# Nanobody side chains at the surface of a DUF5615 protein

The target was a DUF5615 domain-containing protein from Alphaproteobacteria.

Target sequence: MPKAATKLYLFLDNNVPDSIGRYLQRQGHSVQRQRFYIPADSPDPVVAMTALQARRILITQDKDFNSQRFQQDRFATLSRISLSGASVTLLPALKEHLALIEFKWSHGLQTKALRMIAFVKVGNVRFKA

Starting nanobody, numbered sequentially rather than by an antibody scheme: EVQLVESGGGLVQPGGSLRLSCAASGFTFSSYLMSWVRQAPGKGLEWIGRIAPLGFTFYNPSLKSLVTISRDNSKNTLYLQMNSLRAEDTATYYCARHNESGEPDDLGGNYYWGQGTTVTVSS

Predicted complex (target, then binder):
Amino acid sequence: MPKAATKLYLFLDNNVPDSIGRYLQRQGHSVQRQRFYIPADSPDPVVAMTALQARRILITQDKDFNSQRFQQDRFATLSRISLSGASVTLLPALKEHLALIEFKWSHGLQTKALRMIAFVKVGNVRFKA
Amino acid sequence: EVQLVESGGGLVQPGGSLRLSCAASGFTFSSYLMSWVRQAPGKGLEWIGRIAPLGFTFYNPSLKSLVTISRDNSKNTLYLQMNSLRAEDTATYYCARHNESGEPDDLGGNYYWGQGTTVTVSS
């Protein structure tokens, strides 16, 4: 039988639709939205640092977080869920894969993984080692 | 239990300055949005502004030139600096902790409130 899903603590950058935030809250997760904490047009390092300091997984559509500067130094422990695809597909893709993301997060806590990076689109989820 | 205790209120003359404090306990202060709100006698609640965990501030535009909100996360303390005080600034001043989602326009039931500190501006 499936075990109870672990609670995720999430920080949504400004380009992630509010419907994704509401869905995640209905699933029992803790959600913060960028615009209540820092300006909507904040530079990516400020967004990343805010999520990191809040000890939350960054949810984003912005591919700039794939760049080397977000893989090292102060950002080496930043977890994120990167969503891709057409805007209408983002929520369905997340719904499709959320259980596996929750499992991966729980497993990472048990094995003391440095972080989790997930890439999510319709029909596909993958995790970076 | 969540506790917010405001202090620093009192009688001040017009044109004067005053710094209010709010001592927080019972929660991880450094993780929450915090607000200042005031209520003048016989009036409704007026939002003054909020401060994010990392110190970014958002102010009521009509009060922006008169107030500065700050926080010291190491002391679990929120501050409100008020300058050039006028008789219309006479009010009870409350600190408030936002809910976990951080919705700044919701002054309703998911906020925790202090008991307030009274500021009287009078000659």

All structures and binding outcomes here were predicted from modeled complexes, not measured.

## The binder's CDR2 and CDR3 loops

The first mutant was R50Q/E100D. Binder R50 had grazed target R35 and F36, while binder E100 had hydrogen-bonded to target S30 and Q32 and formed a salt bridge with target R56. The swaps made for a far worse predicted binder. No reliable pose emerged, so neither swap could be singled out.

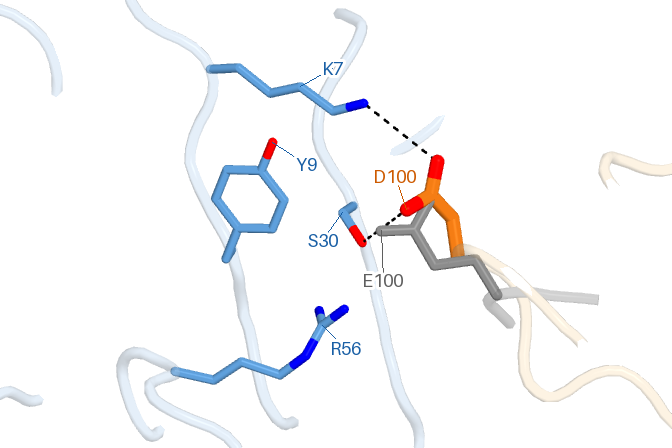
E100D near target K7, Y9, S30 and R56, with the old side chain gray, the new one orange and target residues blue. Each close-up shows one of several predicted models, with close polar atoms joined by dashes; a bond that most other predictions lack is treated as absent in the text.

P53R/F56Y changed two CDR2 residues that had rested on target Y37 and P39, respectively. The model suggested that affinity fell far below that of the starting design. The complex was uncertain, but a long, charged arginine plausibly fitted poorly where a compact proline had met an aromatic ring.

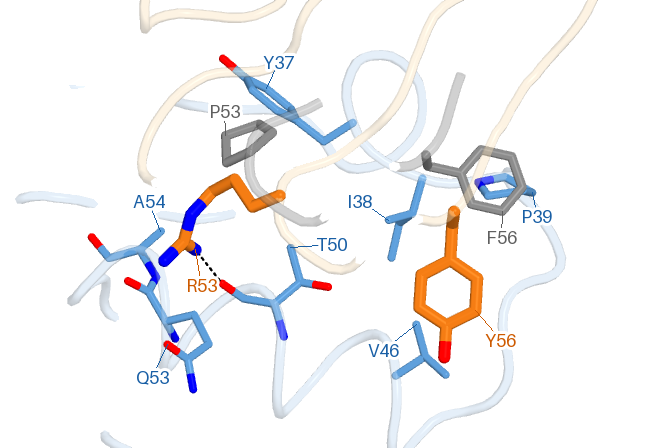
P53R/F56Y beside target Y37, I38 and P39.

E100D/E103F/D105E shortened the binder's link to target R56, replaced a glutamate that had brushed target R33 and F36, and lengthened an aspartate with no steady partner. This mutant was predicted to bind more favorably than the start and became the best design so far. Binder D100 gave up the glutamate's bonds, but F103 lay against target D18, G21, R22 and R33, and binder E105 paired with target R33 and R35. Binder D106 gained a salt bridge to target R22, and binder G102 gained backbone hydrogen bonds to target Q25 and R33. These additions probably outweighed the loss.

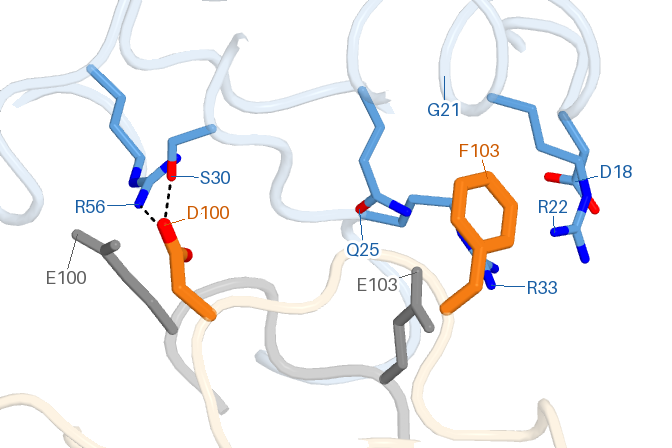
E100D/E103F near target R22, S30, R33 and R56, with the old binder laid onto the new pose.

## Around target R22, R33 and Y37

On that new background, A52S/F103D/D106Y altered an alanine touching target Y37, the newly placed phenylalanine and the aspartate paired with target R22. Predicted binding deteriorated sharply. No dependable pose was found, though giving up both the ring at 103 and the charge at 106 was a likely cost.

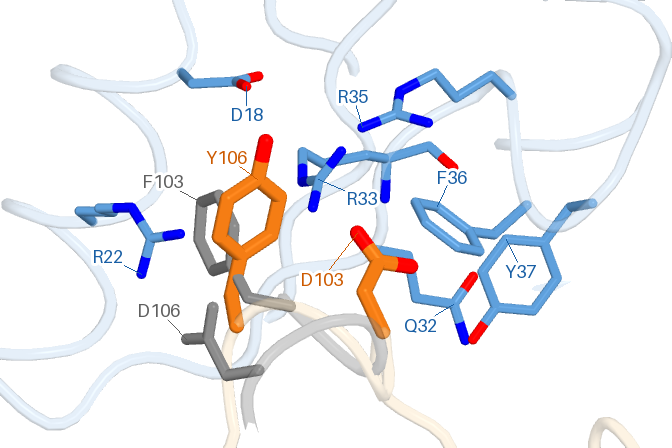
F103D/D106Y near target D18, R22 and R33, laid onto the earlier design's pose.

L54I/F103Y changed a leucine that had skimmed target T50 and Q53 and added a hydroxyl to the ring lying on target D18, G21, R22 and R33. The pair made for a far worse binder in the model. Binder I54 stayed peripheral, while Y103 kept the target arginines but exchanged target D18 and G21 for F36. Binder G102 lost its backbone bonds, although S101 gained a bond to target Q25. The hydroxyl may have displaced the loop.

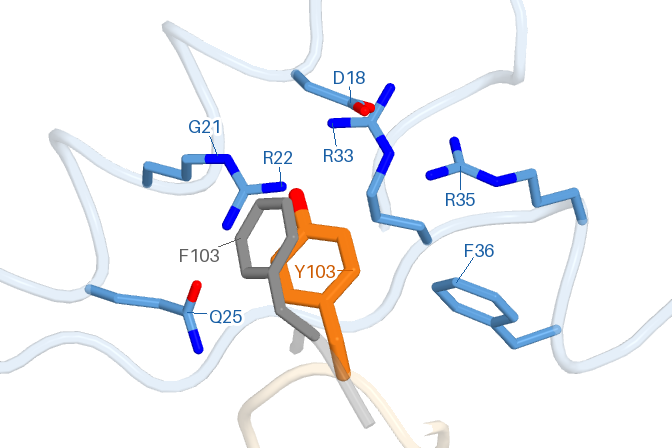
F103Y among target D18, G21, R22, R33 and F36.

H98L/G109E replaced two CDR3 residues with no lasting target contact. The model suggested higher affinity, and both swaps were carried forward. Binder L98 only grazed target Y37, and binder E109 found no partner. Elsewhere, binder D100 gained a backbone hydrogen bond to target S30, and binder S101 bonded to target K7 and Q25. Binder G102 lost its bonds, and binder L33 left target F36. The benefit was probably indirect, through the shape of the loop.

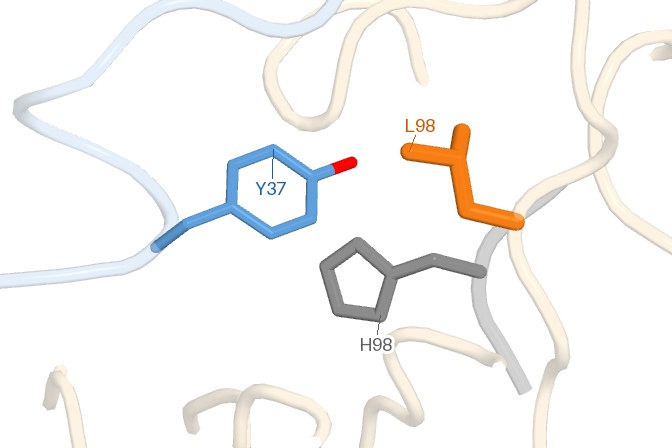
H98L beside target Y37.

In A52S/E109D/N110T, the alanine had sat against target Y37, the glutamate had lacked a partner, and the asparagine had brushed target Q25. In simulations, the mutant was predicted to bind far less favorably than the best design so far. Binder S52 still met target Y37, but binder D109 and T110 made no steady contact, and S101 lost its bond to target K7. These small changes did not readily explain so large a drop.

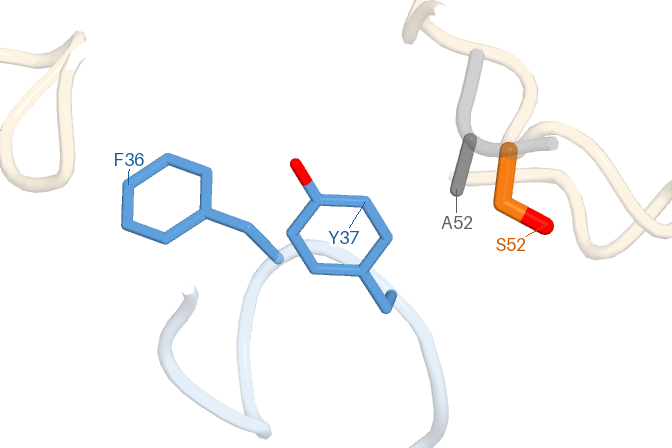
A52S beside target F36 and Y37.

D100E/F103D/G108S changed the aspartate bonded to target S30, the ring now covering target G21, R22, Q25, V31 and R33, and a glycine without contacts. Computed binding deteriorated greatly. The pose shifted: binder E100 reached target R56 again, but binder D103 lay on target F36, binder S101 lost both its bonds, and E105 lost a salt bridge to target R22. Recovering the original salt bridge apparently could not compensate.

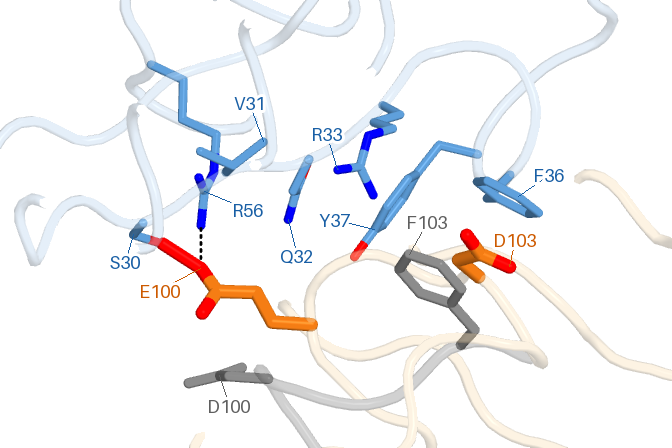
D100E/F103D near target S30, R33, F36 and R56, with the old binder laid onto the new pose.

A52V/D106P/N110E replaced residues that had, respectively, rested on target Y37, paired with target R22 and lightly touched target Q25. Together they made for a far worse predicted binder. The model could not place it reliably. Valine may have crowded the target tyrosine, while proline removed a charge and would have restricted the backbone.

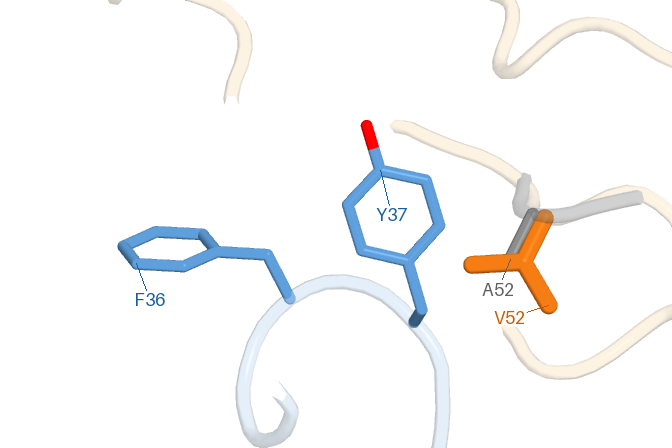
A52V near target F36 and Y37, laid onto the earlier design's pose.

## CDR1 and the length of CDR3

F29V/L107F changed one residue in CDR1 and one in CDR3, neither in steady contact with the target. The model suggested that affinity rose, and this mutant became the best design so far. Neither new side chain engaged the target, so the contacts did not explain the gain.

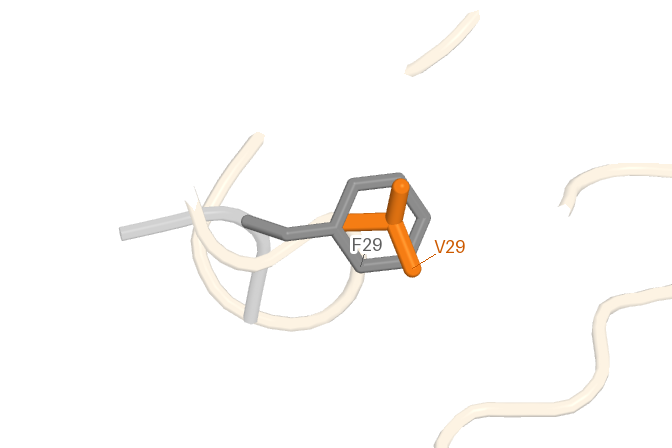
F29V, with no target residue close enough to be drawn.

In D100E/F103D/D106Y, binder D100 had contacted target Y9 and S30, the phenylalanine had covered target R22, Q25, V31 and R33, and binder D106 had paired with target R22. From the simulated complex, the mutant was expected to bind far less favorably. Binder E100 kept the aspartate's contacts, and D103 formed a salt bridge with target R33. However, binder Y106 had no partner, and S101 lost its bond to target Q25. The new charge pair seemed a poor exchange for broad packing and an existing salt bridge.

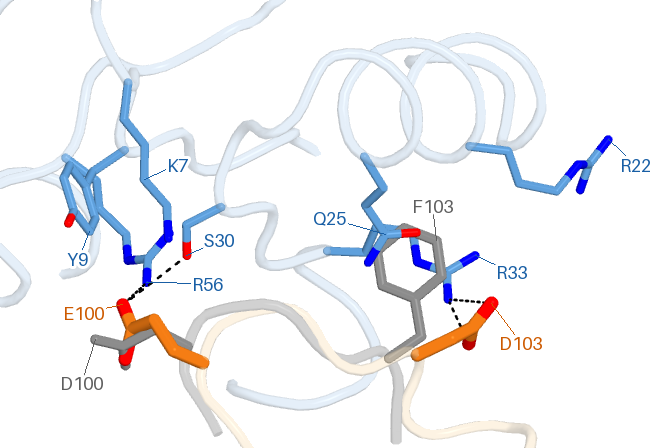
D100E/F103D near target Y9, R22, Q25, S30 and R33.

A52D/F103L/D106E changed the alanine on target Y37, the same phenylalanine and the aspartate paired with target R22. Predicted binding fell steeply, and no trustworthy pose remained. A charge against the target tyrosine may have been costly, and leucine, though hydrophobic, lacked a flat face to lay against the arginines.

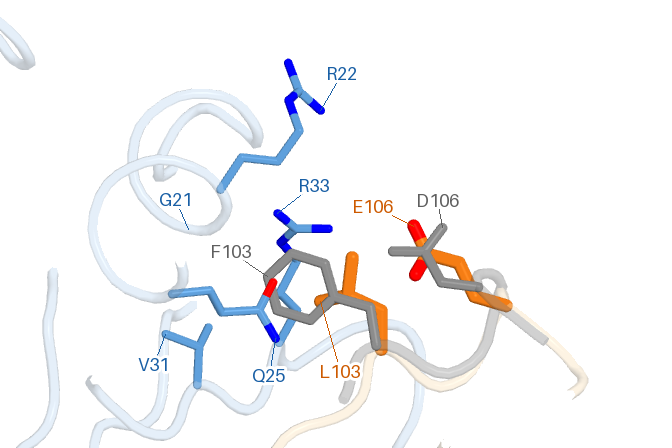
F103L/D106E near target R22, Q25, V31 and R33.

N99D/F103D/G108D put aspartates at two positions without steady contacts and in place of the ring between target R22 and R33. This made for a far worse binder in the model. Binder D99 and D108 found no partners, and D103 only grazed target R33 and F36. Binder D100 left target Y9, and binder E105 lost target R33. Extra negative charge evidently did not substitute for packing, even near arginines.

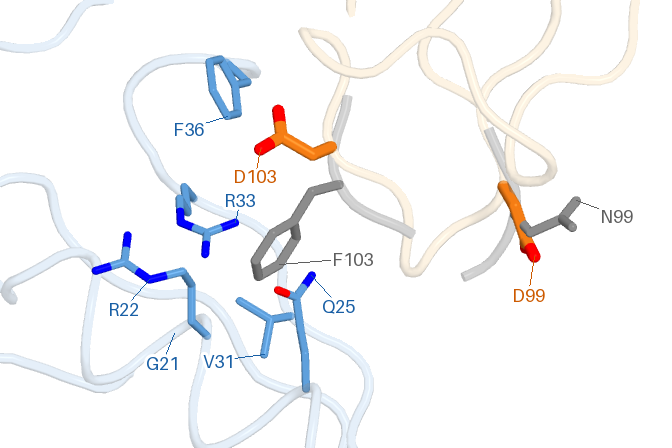
N99D/F103D near target R22, Q25, R33 and F36.

## Target F36 to P39 and the neighboring arginines

In R50V/F56Y/P104V, the arginine and proline had both leaned on target F36, with the arginine also hydrogen-bonding to its backbone. The phenylalanine had covered target I38 and P39. The model suggested far lower affinity. Both valines still met target F36, but the hydrogen bond was gone and binder Y56 made only glancing contacts. Binder L33, A52 and F58 all lost their packing on target Y37, suggesting that this patch had slipped out of register.

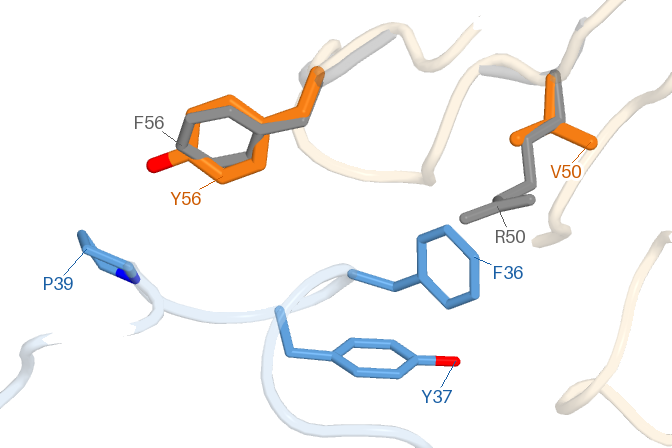
R50V/F56Y near target F36, Y37 and P39, with the old binder laid onto the new pose.

F103E/P104F/E105M replaced the ring on target R22 and R33, the proline on target F36 and the glutamate paired with both arginines. In simulations, the mutant was predicted to bind far less favorably than the best design so far. None of the new residues held a steady contact, binder D100 rearranged its bonds, and S101 lost target K7. This stretch of CDR3 had apparently let go.

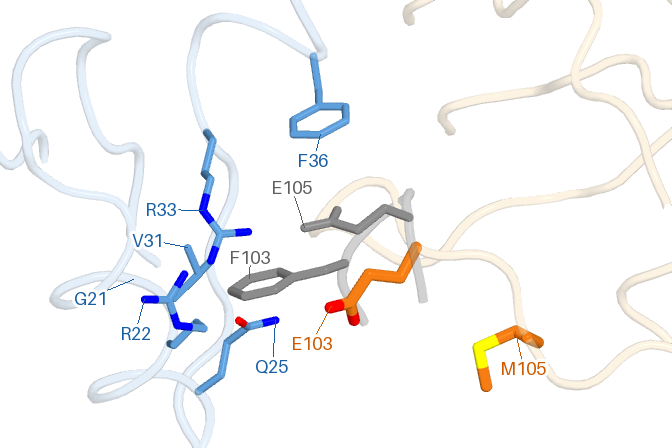
F103E/E105M near target R22, Q25, R33 and F36.

F58I/E105W changed a ring lying across target F36, Y37 and I38, and the glutamate bridging target R22 and R33. Computed binding deteriorated severely. Without a reliable pose the cause was uncertain, but the swaps plausibly weakened CDR2 packing and CDR3 charge pairing at once.

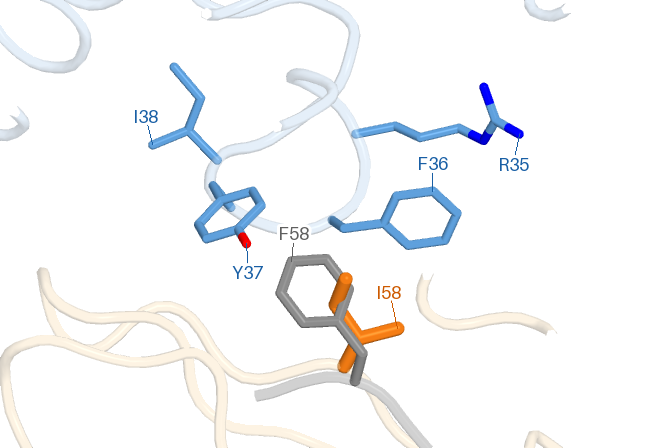
F58I beside target R35, F36, Y37 and I38.

## The whole interface

The best design overall carried F29V/H98L/E100D/E103F/D105E/L107F/G109E. Its interface was modeled with confidence, and it was predicted to bind far better than the start.

Final sequence: EVQLVESGGGLVQPGGSLRLSCAASGFTVSSYLMSWVRQAPGKGLEWIGRIAPLGFTFYNPSLKSLVTISRDNSKNTLYLQMNSLRAEDTATYYCARLNDSGFPEDFGENYYWGQGTTVTVSS

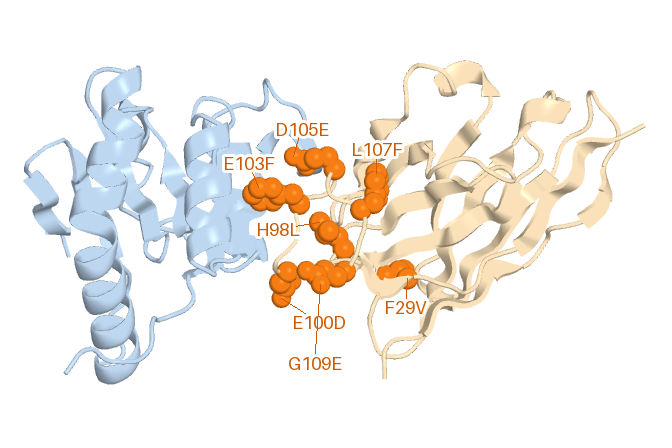
The final complex, with the target pale blue, the binder pale orange and side chains that differ from the start as orange spheres.

The predictions favored a binder that held two patches. Around target F36 to P39, they favored close, mostly nonpolar packing. Binder L33, A52 and P53 met target Y37, with the binder's F56 and F58 rings alongside. Binder P104 and R50 rested on target F36, the arginine adding a hydrogen bond to its backbone.

Around target R22 and R33, they favored a flat, nonpolar ring at binder position 103, with acids at 105 and 106 to form salt bridges. Arginine offers both a packing surface and a charge, and this arrangement used both. Nearby, the binder's short polar D100 and S101 engaged target K7, Y9, Q25 and S30.

The predictions disfavored every mutant that replaced binder F103, even with tyrosine or leucine, as well as those that enlarged A52, altered R50 or the CDR2 rings, or removed the acid at 105 or 106. Because the swaps always came in groups, these preferences described combinations rather than the worth of any single swap.